Client: The target is a prenyltransferase alpha-alpha toroid domain-containing protein from Pentapetalae, possibly a single domain of it: MPHLATTYAAVNSLITLGGQAALSSINRDKVYAFLQRMKDPSGCFRMHEKGELDVRACYTAISVASILNILDYQLVENVGNYIISCQTYEGGIAGEPGSEAHGGYTFCGLATMILINEAHRLDLPAVIVTLNSNRLVVL

The starting nanobody, numbered sequentially, is: EVQLVESGGGLVQAGGSLRLSCVASGIDISDHNMAWYRQPPGNERDWVATIIGDSTYYADSVKGRFTVSRDNAKNTLYLQMNSLEPEDTATYYCWDNKNRIWGQGTLVTVSS

Consultant: Every structure and outcome here is predicted by a model, not measured in an experiment.

Client: What does R100D do in the binder's CDR3?

Consultant: It ranks far worse. R100 forms a salt bridge with target D123 and a hydrogen bond to the backbone of target Y89, whereas the variant cannot be placed reliably. Aspartate probably brings a repelling charge toward D123.

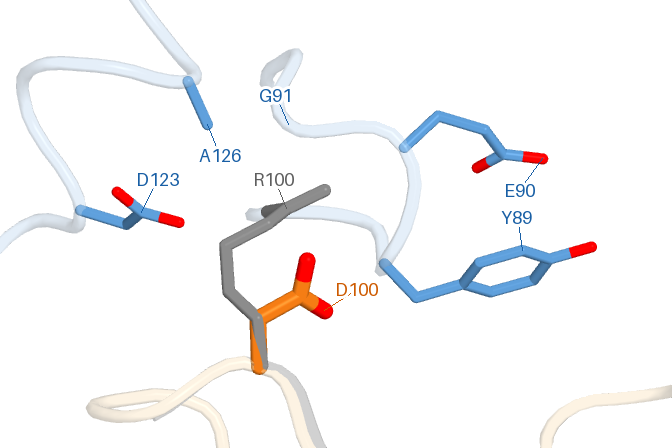
R100D overlaid on the parent's pose near target Y89 and D123, with the old side chain gray, the new one orange and target residues blue. These views use one predicted model apiece and draw its polar contacts as dashes; the discussion ignores those that don't recur across predictions.

Client: What about N33G in CDR1?

Consultant: This is a far better predicted binder and becomes the parent. N33 rests against target I84, while glycine makes no lasting contact. However, binder T50 now reaches target S85, binder Y57 meets target P97, and the backbone of binder I52 hydrogen-bonds to target N81. Removing the side chain seems to let CDR2 settle closer.

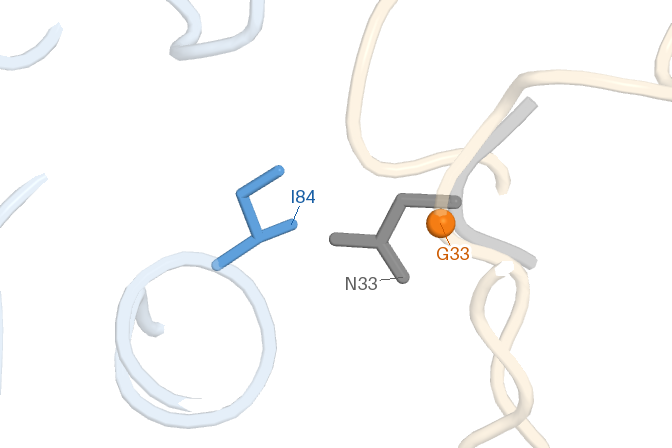
N33G beside target I84.

Client: And N97Q with R100H, both in CDR3?

Consultant: The pair is predicted to be advantageous, and both are carried forward. The longer Q97 keeps asparagine's hydrogen bond to target Q87, adds one to the target's R121 backbone and touches its I84. H100 lies against target Y89, giving up arginine's backbone hydrogen bond and D123 salt bridge. Binder W95 also gains contact with target T88. Neither substitution can be credited alone.

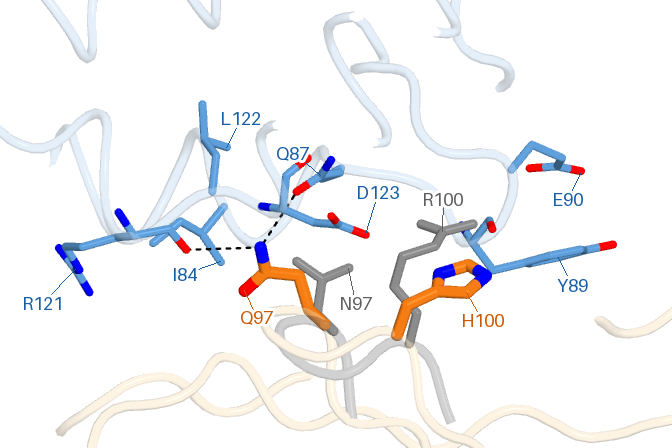
N97Q and R100H with target I84, Q87, Y89, R121 and D123.

Client: How does I52T in CDR2 fare together with H100Y?

Consultant: The combination ranks far worse. T52 still touches target N81 and I84, but loses isoleucine's contact with S85 and the backbone hydrogen bond to N81. Y100 stays against target Y89 and hydrogen-bonds to its backbone. A polar threonine may suit the surface around I84 poorly, though either substitution could be responsible.

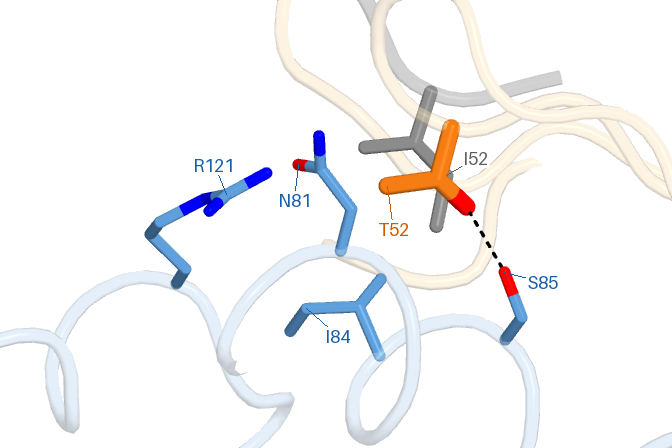
I52T with target N81, I84 and S85.

Client: What happens with T50Q in CDR2?

Consultant: It is predicted to destabilize the complex substantially. Both threonine and glutamine touch target S85, so the contacts leave this unexplained. The longer side chain may be harder to accommodate.

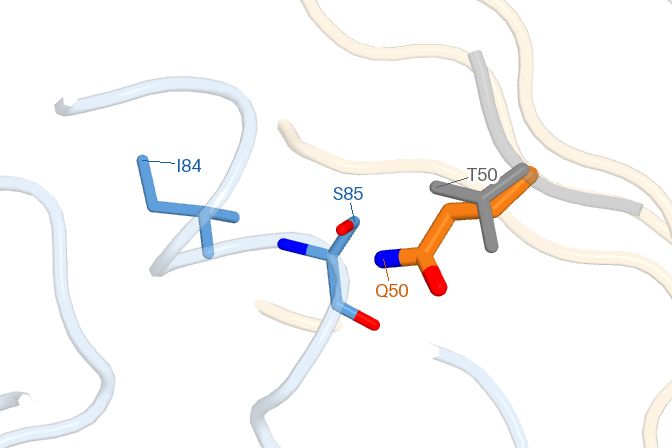
T50Q near target I84 and S85.

Client: And Y57E, in the same loop?

Consultant: The result is a far poorer predicted binder, with no dependable placement on the target. Y57 hydrogen-bonds to the backbones of target S42 and Y82 while lying against Y82, S85 and P97. Glutamate has neither the broad ring nor the donor hydroxyl that probably make this possible.

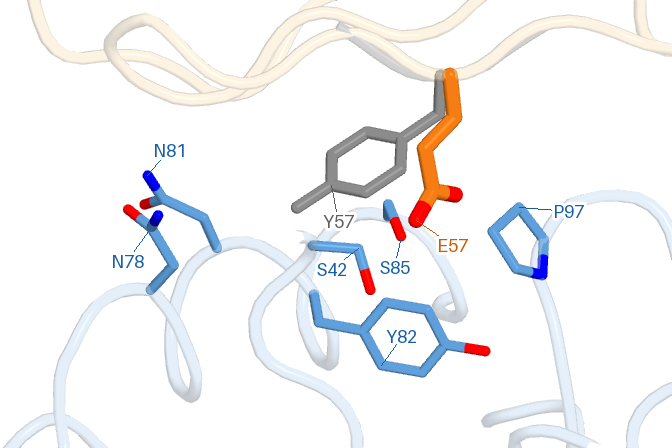
Y57E overlaid on the parent's pose among target S42, Y82, S85 and P97.

Client: What does Q97F do to CDR3?

Consultant: It ranks worse. Phenylalanine touches target I84, S85 and Q87, but cannot make glutamine's hydrogen bonds to Q87 and the R121 backbone. Binder H100 gains a hydrogen bond to target D123, while binder S55 loses its packing against target N81. Polar bonding appears to matter more at 97 than added hydrophobic surface.

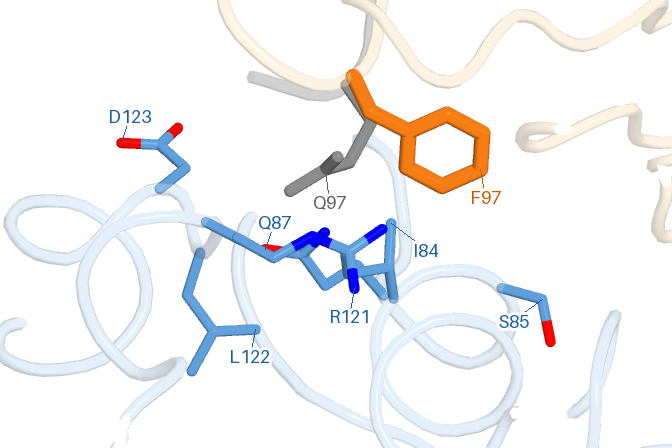
Q97F with target I84, S85, Q87 and R121.

Client: How about G33I in CDR1?

Consultant: That is predicted to be very damaging. Isoleucine sits against target I84, which glycine only grazes, and binder H100 gains a hydrogen bond to target D123. Yet the CDR2 contacts that came with glycine, through binder T50, I52 and Y57, all disappear. A side chain at 33 seems to prop the surfaces apart.

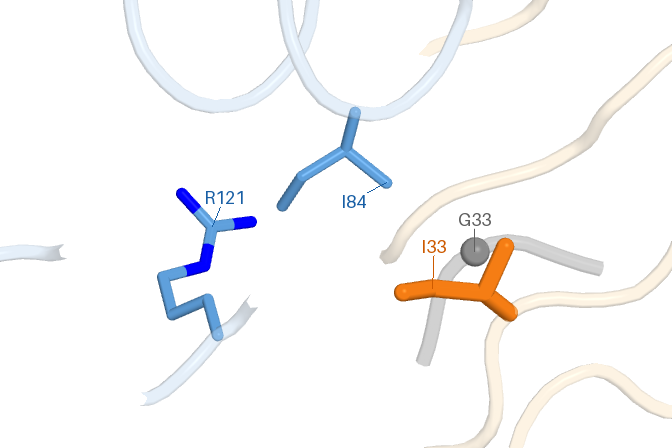
G33I near target I84 and R121.

Client: And W95R in CDR3?

Consultant: The variant ranks far worse, and its position on the target is uncertain. W95 covers target T88 and Y89, the latter also contacted by binder Y37, H100 and W102. A flexible, charged arginine is presumably a poor replacement for a flat ring in this aromatic cluster.

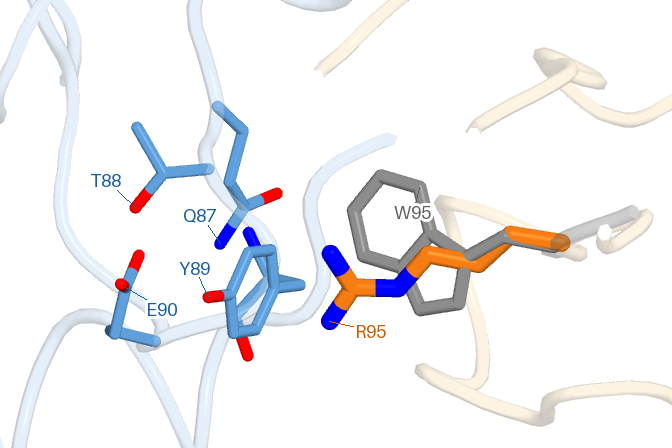
W95R overlaid on the parent's pose by target T88 and Y89.

Client: What comes of K98S, further along that loop?

Consultant: It makes a much poorer predicted binder. Lysine hydrogen-bonds to the backbone of target H120, which serine seems too short to reach. Binder Q97 also loses its bond to the target's R121 backbone, and binder H100 leaves target Y89. K98 may therefore hold the surrounding loop in place.

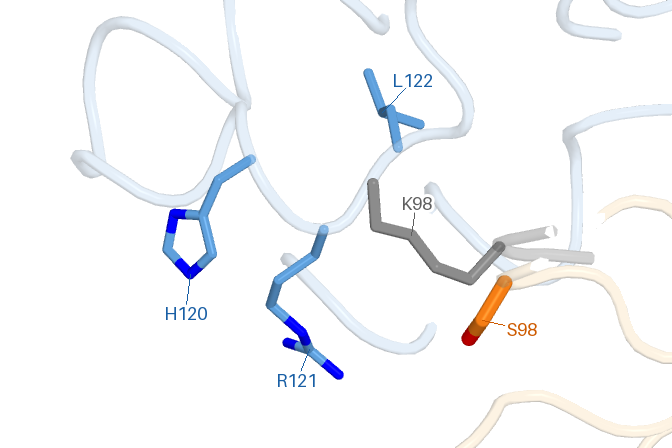
K98S with target H120, R121 and L122.

Client: What is the effect of G33D?

Consultant: It is predicted to destabilize the complex greatly. Glycine just brushes target I84, and with aspartate no trustworthy arrangement emerges. The substitution likely adds both bulk and a poorly hydrated charge beside that hydrophobic residue.

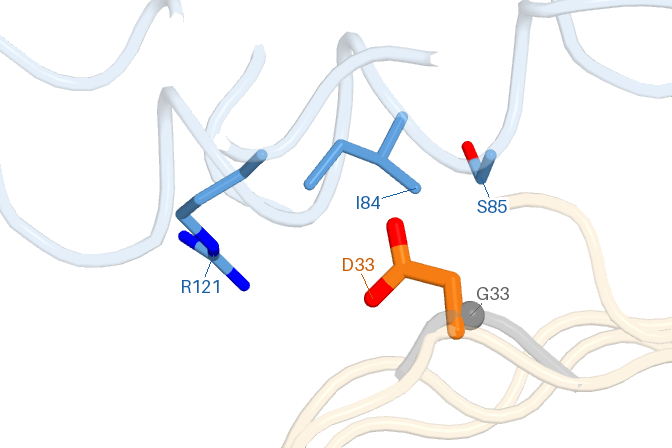
G33D overlaid on the parent's pose near target I84, S85 and R121.

Client: And I52F in CDR2?

Consultant: Phenylalanine ranks far worse and leaves the binding geometry unresolved. Isoleucine fits against target N81, I84 and S85, with its backbone hydrogen-bonded to N81. A rigid ring may be too large for such close contact with this helix.

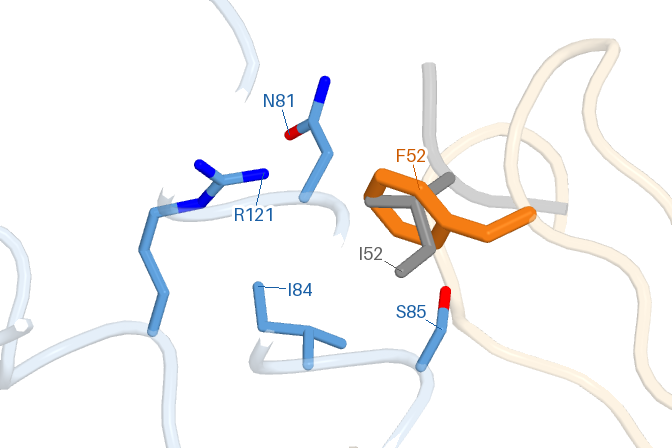
I52F with target N81, I84 and S85.

Client: How does Y57K turn out?

Consultant: It is predicted to be highly damaging, and the model finds no convincing complex. Lysine can donate hydrogen bonds, but probably cannot copy the way tyrosine's ring rests on target Y82, S85 and P97 while presenting its hydroxyl to the backbone. Both charges fare badly here.

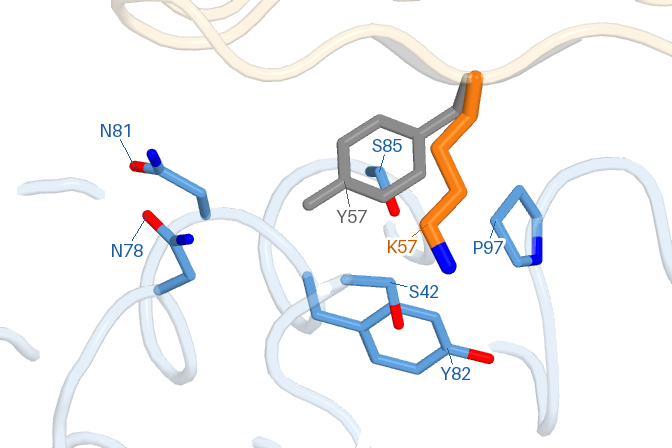
Y57K overlaid on the parent's pose among target S42, Y82, S85 and P97.

Client: What about G33E?

Consultant: This ranks far worse, with no reliable docking. Where glycine scarcely meets target I84, glutamate would have to fit a long, charged side chain. With asparagine, isoleucine and aspartate also trailing glycine, lack of room is the simplest explanation.

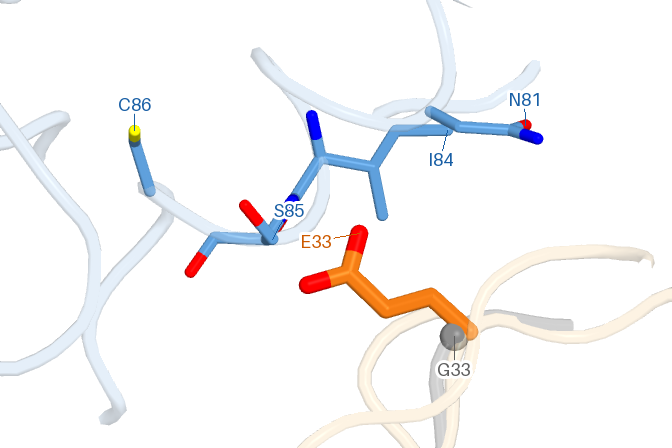
G33E overlaid on the parent's pose near target N81, I84 and S85.

Client: And I52V?

Consultant: Valine gives a better predicted binder, which becomes the parent. It keeps the backbone hydrogen bond to target N81 and the contacts with N81, I84 and S85, so the contacts alone do not explain the gain. One carbon fewer may ease the fit while keeping the position nonpolar, unlike the similarly sized threonine.

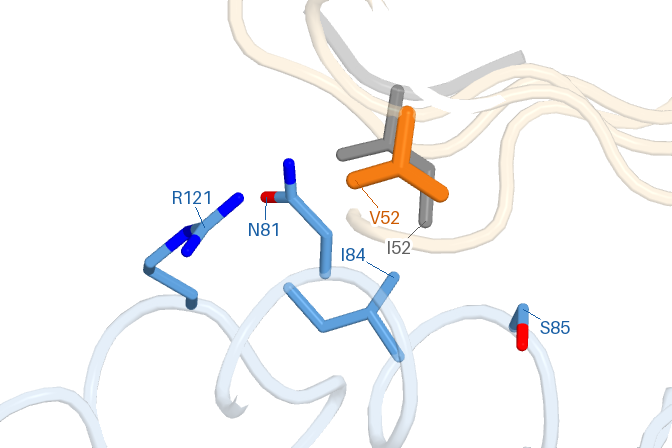
I52V with target N81, I84 and S85.

Client: What does K98R do in CDR3?

Consultant: It is predicted to be tolerated, ranking about level with the parent, so lysine stays. In this parent, K98 hydrogen-bonds to the backbones of target H120 and L122. Arginine keeps the first bond and trades the second for contact with target R121. Either long, positively charged donor appears to serve.

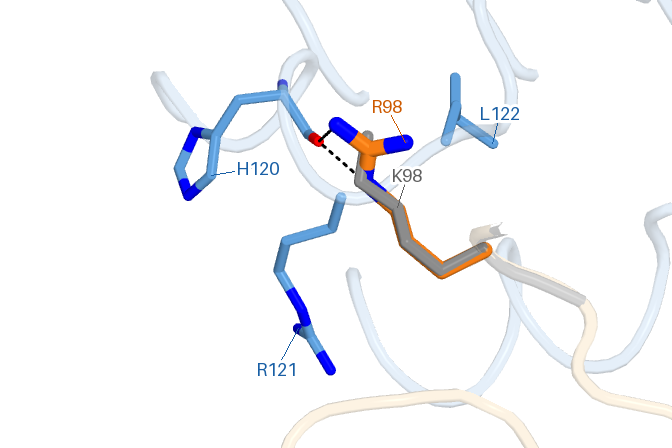
K98R with target H120, R121 and L122.

Client: And Y57L in CDR2?

Consultant: Leucine ranks far worse. It only skims target S85, losing tyrosine's hydrogen bonds to the S42 and Y82 backbones and its contacts with Y82 and P97. Binder S55 no longer nestles against target N81, and binder K98 loses its bond to target L122. Hydrophobicity alone seems insufficient at 57.

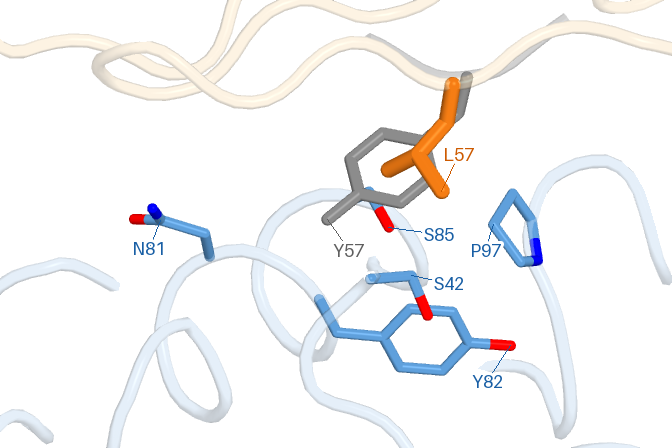
Y57L among target S42, Y82, S85 and P97.

Client: Which design is best overall?

Consultant: The one carrying N33G, I52V, N97Q and R100H, a far better predicted binder than the start, with a confidently modelled interface: EVQLVESGGGLVQAGGSLRLSCVASGIDISDHGMAWYRQPPGNERDWVATIVGDSTYYADSVKGRFTVSRDNAKNTLYLQMNSLEPEDTATYYCWDQKNHIWGQGTLVTVSS

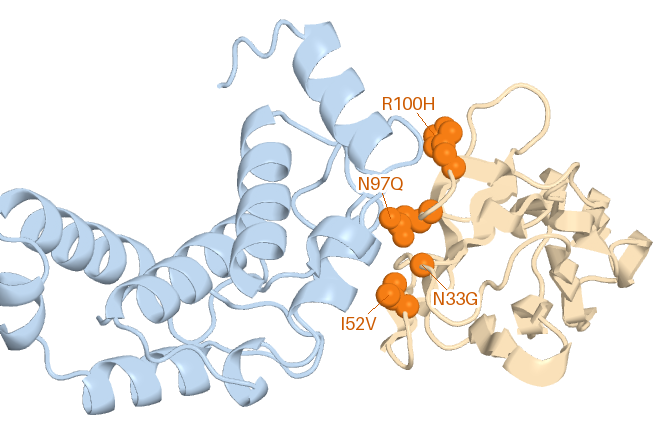
The final complex, with the target pale blue, the binder pale orange and side chains that differ from the start as orange spheres.

Client: So what does this target want from a binder?

Consultant: Against the target helix bearing N81, I84 and S85, the predictions favor compact binder residues: glycine at 33, threonine at 50 and nonpolar valine at 52, with S55 hydrogen-bonding to N81. At 57 they favor tyrosine, which offers both a ring and a hydroxyl. Binder W47, never varied, covers target P97 and G98 nearby.

Around target Y89, they favor aromatic cover from binder W95, joined by Y37, H100 and W102. In the best design, H100 also hydrogen-bonds to the Y89 backbone. Long hydrogen-bond donors suit the neighboring patch: glutamine at 97 for target Q87 and the R121 backbone, and lysine or arginine at 98 for the H120 backbone.

The predictions argue against side chains at 33, added bulk at 50 or 52, and replacing the rings at 57 or 95. They also disfavor trading the donor at 97 for a hydrophobic ring, shortening 98, and putting a negative charge at 100 near target D123.